# Side-chain swaps in a minibinder against bacterial thioredoxin

Target, bacterial thioredoxin: MQDAPVCGQCGQEVLPPAPFSLTDASFERFIAKSELPVVVDFWAEWCGPCKMMAPQFAQAAKLLQGRAVLTKVETDANPQVSVRNRIRSIPTLALYRGGQEVKRQSGVMPAQELVRWIGV

Starting minibinder: SLSPAAREVLRHEQKVVELQLAADEGNGDEAVEEALRHLDAAQAIVRDEMSPGDREQVIEVLEREAEEYADDDDEDAQAHEMIARLFIGVVRNN

This is the structural model for those sequences.
Amino acid sequence: MQDAPVCGQCGQEVLPPAPFSLTDASFERFIAKSELPVVVDFWAEWCGPCKMMAPQFAQAAKLLQGRAVLTKVETDANPQVSVRNRIRSIPTLALYRGGQEVKRQSGVMPAQELVRWIGV
Amino acid sequence: SLSPAAREVLRHEQKVVELQLAADEGNGDEAVEEALRHLDAAQAIVRDEMSPGDREQVIEVLEREAEEYADDDDEDAQAHEMIARLFIGVVRNN
């Protein structure tokens, strides 16, 4: 009875594929250890376009569940990561594979374009 | 007037702006490592030396800097605004 809803294809059982936060303390280790591509949304509360990007990023996370890990960094709370990664404008989306940044894009992107940009 | 601690934090912020404007993406990390040293120094000053009054004054200066560069699509102006607001976060969170 309690077993039937654990279908691998259904969002009913599946942990919601929401982006999660990385911090000054967790960023480097997470990027280095991830077996999947990692996408990072660098954002801040004062940034209007970042708020427009957030729902598109969340939708892309749902579409890419199991194929890429979508994460976010609030730049004001995480100045070390922001400076180390040379974040000069927000939103900035950055793609990491094997612990290395392979590309980045500034600005807002619809979810379908973001999925194609990630390329998995 | 600004205390020595407040002036020093603002000096570090200006240095980070200069270093980030000078750095090329993907090449050589020397400017980034220097910027990180300035950031570390500023965080320590905020944590160990700044009064609530100092913090308020520094935030006011940084808010004016950020507003000066806001809504400008110039890449250098965007970096100025972003770094100023990043340092507001440094002052508030340490």

All structures and binding effects described here were predicted from computer models, and none was measured.

## L39→V/L86→F

Benchmarked against the starting design, the first incumbent, L39→V/L86→F ranked far lower for predicted binding. Binder L39, in helix 2, had rested against target P79, Q80 and V83, while binder L86, in helix 4, had met that same proline from the other helix.

The candidate could not be docked reliably, so there were no new contacts to inspect. Shortening one leucine while enlarging the other may have spoiled their joint fit around target P79, but neither swap was tested alone.

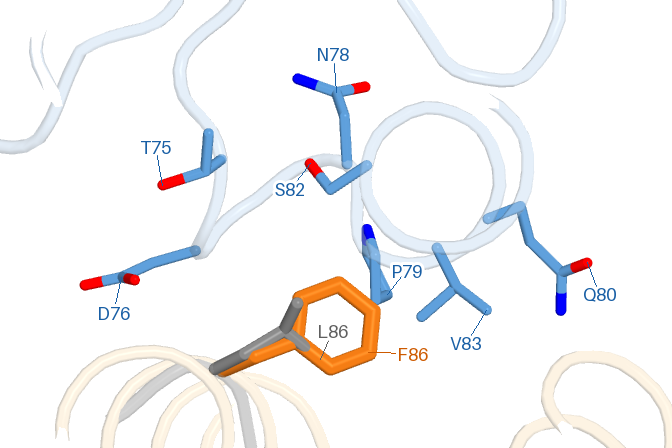
L86→F near target P79 and V83, with the variant overlaid on the earlier design's pose, the old side chain gray, the new one orange and target residues blue. Each close-up shows one of several predicted models, with close polar atoms joined by dashes; the text counts only contacts that most of the models share.

## Q20→M

Judged against the incumbent, Q20→M had a looser predicted hold on the target. Binder Q20, in helix 1, had only grazed target S82, V83, R86, I87 and R88. Methionine settled more fully against V83, R86 and R88.

Added contact therefore did not guarantee a better prediction. One possible reason is that glutamine's amide suited this partly polar edge better than a greasy side chain did.

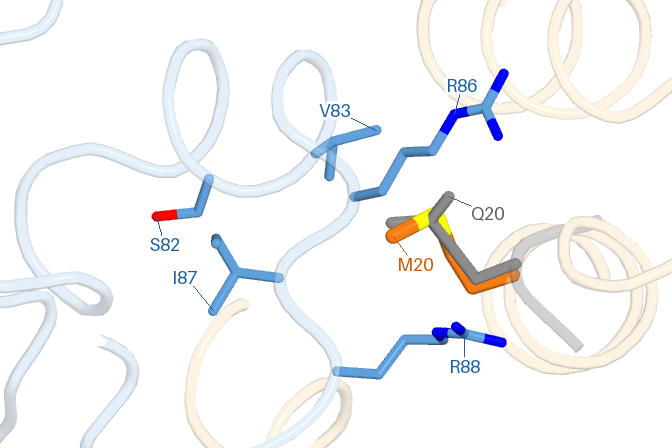
Q20→M beside target V83, R86 and R88.

## Q20→T/E81→W

Between Q20→T/E81→W and the incumbent, the predicted advantage went to the incumbent by a wide margin. Threonine at binder position 20 leaned on target R88. In helix 4, the new tryptophan lay against target W46, as the glutamate had.

Binder D24 also gained a salt bridge to target R88, and binder M82 reached target I90. These apparently helpful contacts did not explain the drop, which could not be assigned to either swap.

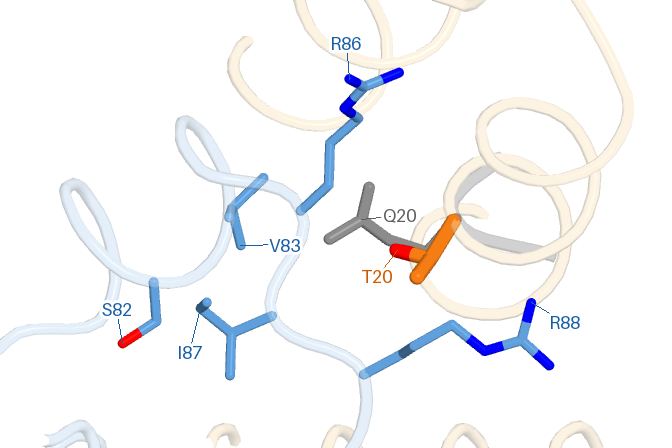
Q20→T among target V83, R86 and R88.

## L86→V

For L86→V, the predicted call was enhanced binding, and this candidate became the incumbent. Valine kept the leucine's contact with target P79, and the gains appeared elsewhere. Binder Q20 hydrogen-bonded to the backbone of target V83, binder A79 nestled against target R88, and binder M82 reached target I90.

A proline ring offers a small nonpolar surface that valine can cover. The shorter side chain may have let helix 4 settle differently, so that its neighbors fitted better.

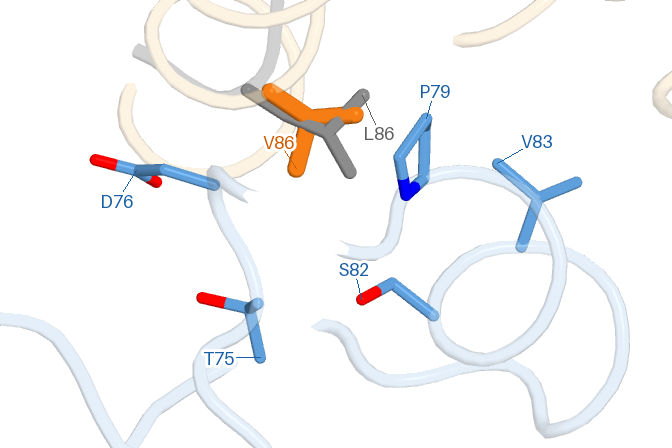
L86→V facing target P79, with T75, D76, S82 and V83 nearby.

## L39→H/A79→G

Set against the new incumbent, L39→H/A79→G ranked far lower for predicted binding. Histidine at binder position 39 retained target P79 but gave up Q80 and V83. Glycine at binder position 79 kept the backbone hydrogen bond to target R88 but lost alanine's snug contact with it.

Binder V32 picked up target V83, but binder Q20 and Q43 lost their hydrogen bonds, and binder M82 left target T75. Either swap could have hurt: histidine is a polar substitute for leucine, and glycine both removes a methyl group and tends to destabilize helices.

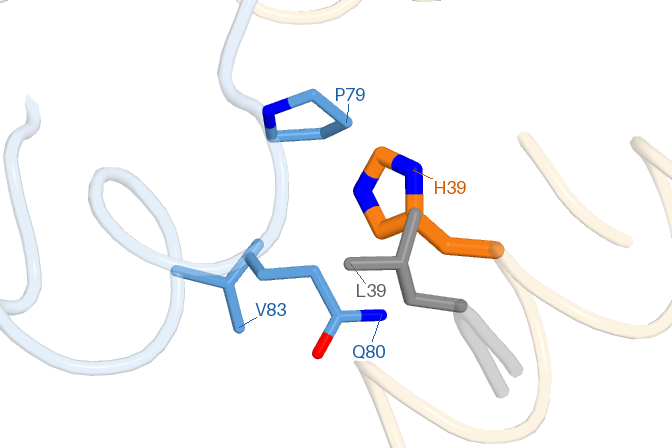
L39→H opposite target P79, Q80 and V83.

## R85→P/V86→H

With R85→P/V86→H, the predicted hold was much looser than the incumbent's. Binder R85 had lain along target W46, and binder V86 had covered target P79. The model found no trustworthy arrangement for the new complex.

Proline lacks the backbone NH needed for helical hydrogen bonding, so it may have distorted helix 4. Histidine also brought polarity to a nonpolar contact. Their separate costs remained unknown.

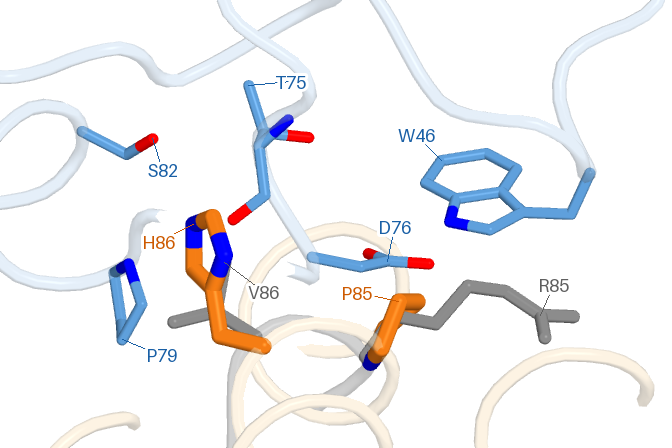
R85→P/V86→H near target W46 and P79.

## D40→Y

D40→Y versus the incumbent was roughly a tie for predicted binding, and the swap was not kept. Binder D40, in helix 2, had hydrogen-bonded to target Q80, whereas tyrosine rested against that glutamine. Glutamine offers both an amide and a short hydrocarbon stretch, so one kind of contact may have compensated for the other.

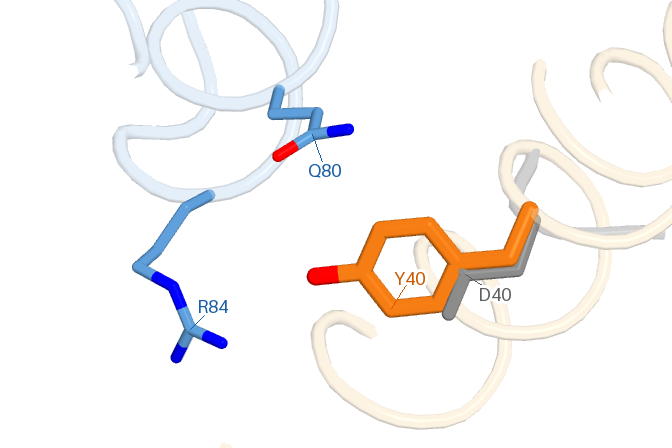
D40→Y beside target Q80 and R84.

## L36→A

The prediction for L36→A was reduced binding relative to the incumbent. Binder L36, in helix 2, had spanned target V83 and R84, but alanine touched only R84.

This single swap gave direct evidence that the leucine mattered. A methyl group was probably too short to cover V83, leaving a hydrophobic part of the target helix less well buried.

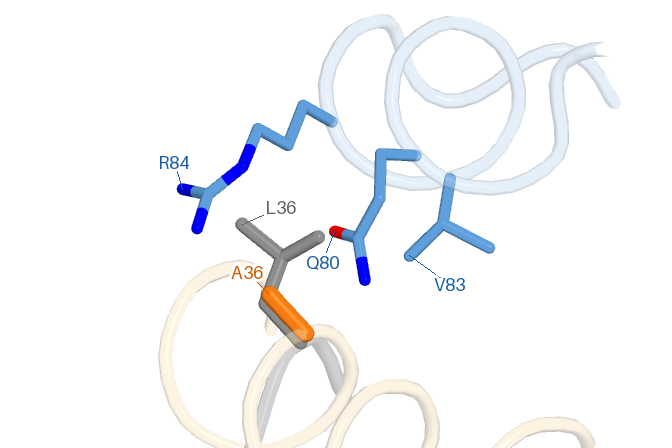
L36→A across from target Q80, V83 and R84.

## M82→F/V86→M

Benchmarked against the incumbent, M82→F/V86→M ranked higher for predicted binding and took its place. Binder M82 had sat among target W46, T75, I87, R88 and I90. Phenylalanine kept all of these and added S89. At binder position 86, methionine held target P79 and extended to V83.

Binder N93 gained a hydrogen bond to the backbone of target D76. In exchange, binder Q20 lost its hydrogen bond, and binder Q78 and E81 drew away from target S89 and W46, respectively.

An aromatic ring plausibly filled the largely hydrophobic hollow better, while flexible methionine could follow the target helix. Since valine had already outperformed leucine at position 86, length alone was unlikely to be the explanation. The credit belonged to the pair.

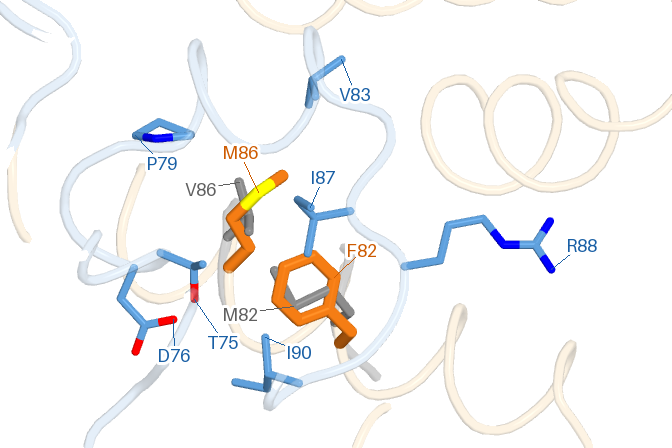
M82→F/V86→M against target T75, P79, V83, I87, R88 and I90.

## D24→Q

D24→Q had a predicted hold neither appreciably firmer nor looser than the incumbent's, and it was set aside. Binder D24, in a loop, had formed a salt bridge with target R88, which neutral glutamine merely brushed. Exposed ion pairs compete with water and often contribute little, which may explain why this one was dispensable.

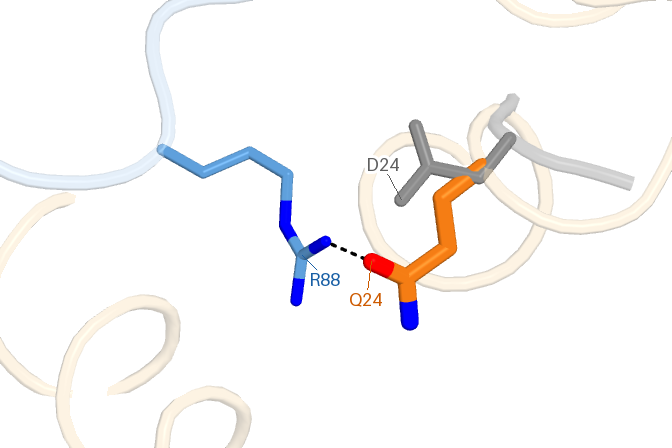
D24→Q near target R88.

## D24→P/G28→Q

Between D24→P/G28→Q and the incumbent, the prediction was about even, so the incumbent stayed. Proline at binder position 24 lost the salt bridge and made no lasting contact with the target. Glutamine at binder position 28, in helix 2, only skimmed target R86, as glycine had. This again suggested that little depended on the ion pair with target R88.

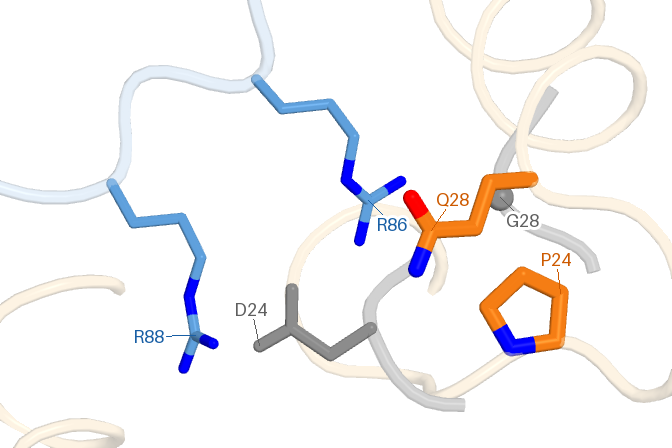
D24→P/G28→Q by target R86 and R88.

## V32→T/E75→M

The predicted call on V32→T/E75→M was little change in binding, and neither swap was retained. Binder V32, in helix 2, had leaned on target R84 and R86. Threonine, similar in shape but bearing a hydroxyl, kept the R84 contact and hydrogen-bonded to R86.

Binder position 75, in helix 4, stayed at the fringe of target R88, while binder Q20 gained contact with that arginine. The new hydrogen bond may simply have offset the lost nonpolar contact.

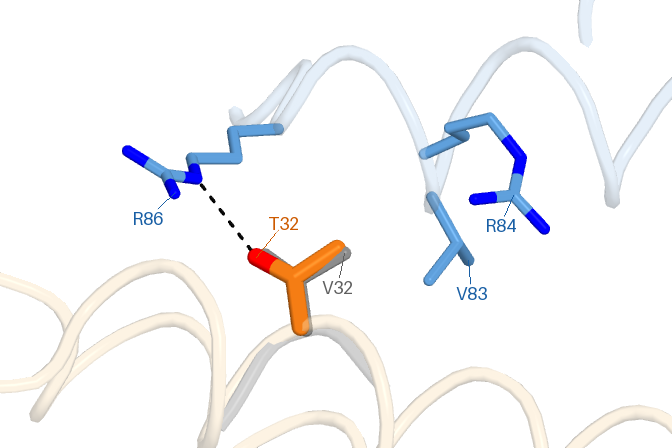
V32→T alongside target V83, R84 and R86.

## A35→V

Compared with the incumbent, A35→V ranked lower for predicted binding. Binder A35, in helix 2, had made only glancing contact with target V83, and valine pressed against it. Binder V32 shifted from target R84 toward V83, binder F82 lost target S89, and binder E81 regained target W46.

The branched side chain may have crowded an already well-fitted spot and displaced its neighbors. Valine is also less comfortable in a helix than alanine.

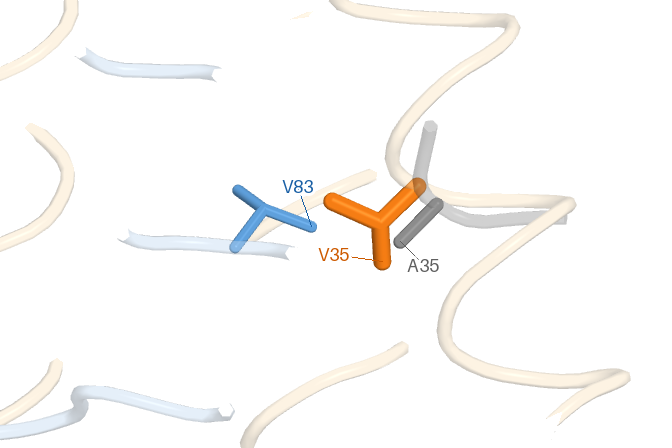
A35→V facing target V83.

## G28→R/V32→T

Judged against the incumbent, G28→R/V32→T held the target about as firmly in the prediction and was not adopted. Binder T32 again touched target R84 and hydrogen-bonded to target R86. Arginine at binder position 28 replaced glycine's faint contact with a positive charge close to that same R86.

Like charges repel, but long, exposed side chains can turn toward water. Any penalty was apparently small or offset by the threonine.

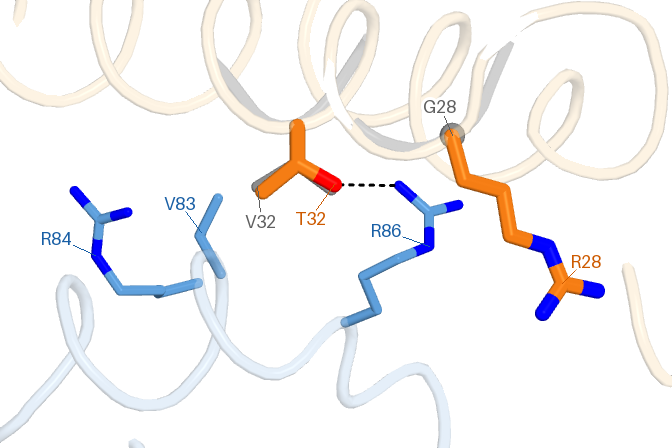
G28→R/V32→T near target R84 and R86.

## A23→I

A23→I versus the incumbent came out essentially level for predicted binding, and alanine stayed. Binder A23, in helix 1, had no consistent partner on the target. Isoleucine reached target R86, and binder Q20 came to rest on target R88. Contact with these flexible arginines may have buried too little surface to matter.

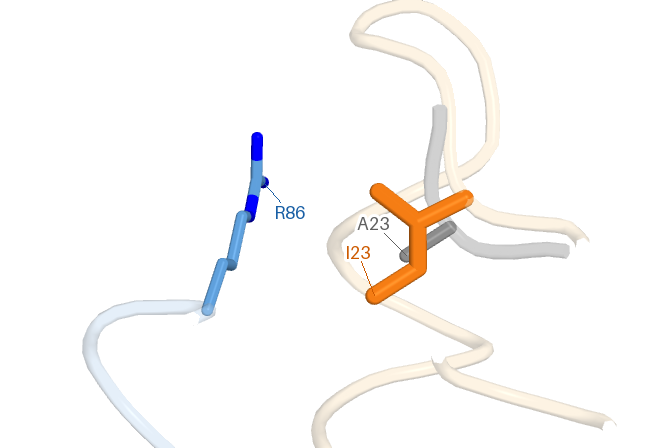
A23→I next to target R86.

## Q78→E

For Q78→E, the predicted call was no real effect on binding, leaving the incumbent in place. Binder Q78, in helix 4, had hovered at the edge of target R88 and S89. Glutamate lay against S89 but formed no salt bridge with R88, so the nearby opposite charge apparently offered little.

Binder Q20 met target R88, and the backbone of binder A23 hydrogen-bonded to target R86, also without evident benefit.

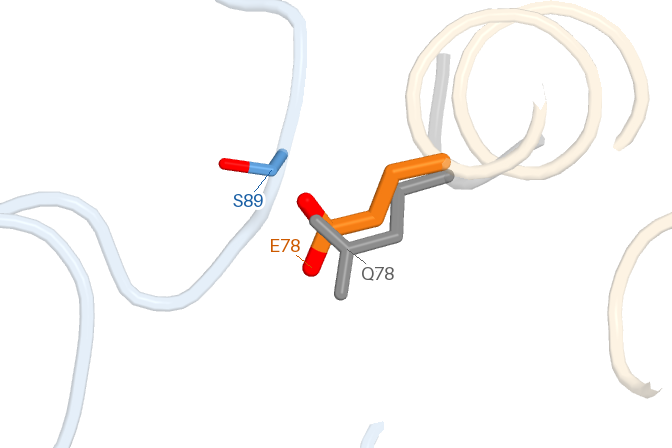
Q78→E beside target S89.

## A79→F/M86→A

Benchmarked against the incumbent, A79→F/M86→A ranked far lower for predicted binding and was dropped. Phenylalanine at binder position 79 touched only target R88, as alanine had. Alanine at binder position 86 lost target P79 and V83 and just grazed D76. Binder F82 also lost target S89.

Uncovering the nonpolar patch on the target helix was a likely cost, although the bulky ring at binder position 79 could have contributed as well.

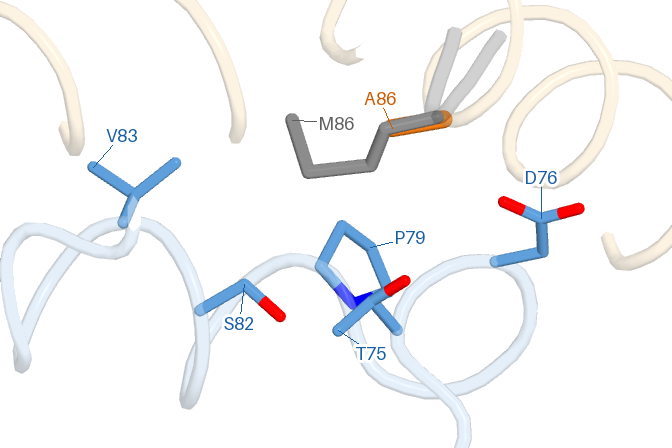
M86→A opposite target D76, P79 and V83.

## The final design

The best design was the M82→F/V86→M candidate: SLSPAAREVLRHEQKVVELQLAADEGNGDEAVEEALRHLDAAQAIVRDEMSPGDREQVIEVLEREAEEYADDDDEDAQAHEFIARMFIGVVRNN

It differed from the start by M82→F/L86→M, with valine as an intermediate at position 86. Its predicted binding was far better than the starting design's, and its interface was modelled with confidence.

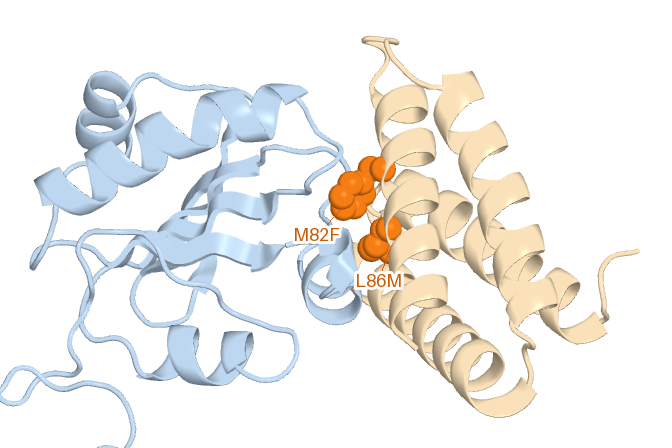
The whole final complex, with the target pale blue, the binder pale orange and the side chains changed by M82→F/L86→M as orange spheres.

## What this target wants from a binder

The predictions favor nonpolar cover for the target helix around P79 and V83. Binder L36, L39, M86 and V90 supplied it, with the clearest single-swap evidence for keeping leucine at 36. At binder position 86, valine was favored over leucine, and methionine did well together with F82. That phenylalanine occupied the other main site, among target W46, T75 and I87 through I90, while binder R85 lay along W46.

Polar contacts surrounded this core. Binder D29 and E33 paired with target R86 and R84, binder D40 and Q43 hydrogen-bonded to target Q80, and binder N93 met the backbone of target D76. The rim was often tolerant: swaps at binder positions 23, 24, 28, 32, 40, 75 and 78 changed the prediction little.

The predictions favor keeping alanine at binder position 35 and glutamine at 20, where extra nonpolar contact came with weaker modelled binding. They also caution against valine or histidine at 39, glycine or phenylalanine at 79, tryptophan at 81, proline at 85, and phenylalanine, histidine or alanine at 86, although each of these was seen only in a double swap. Overall, they favor side chains that fit the two hydrophobic sites without crowding their neighbors.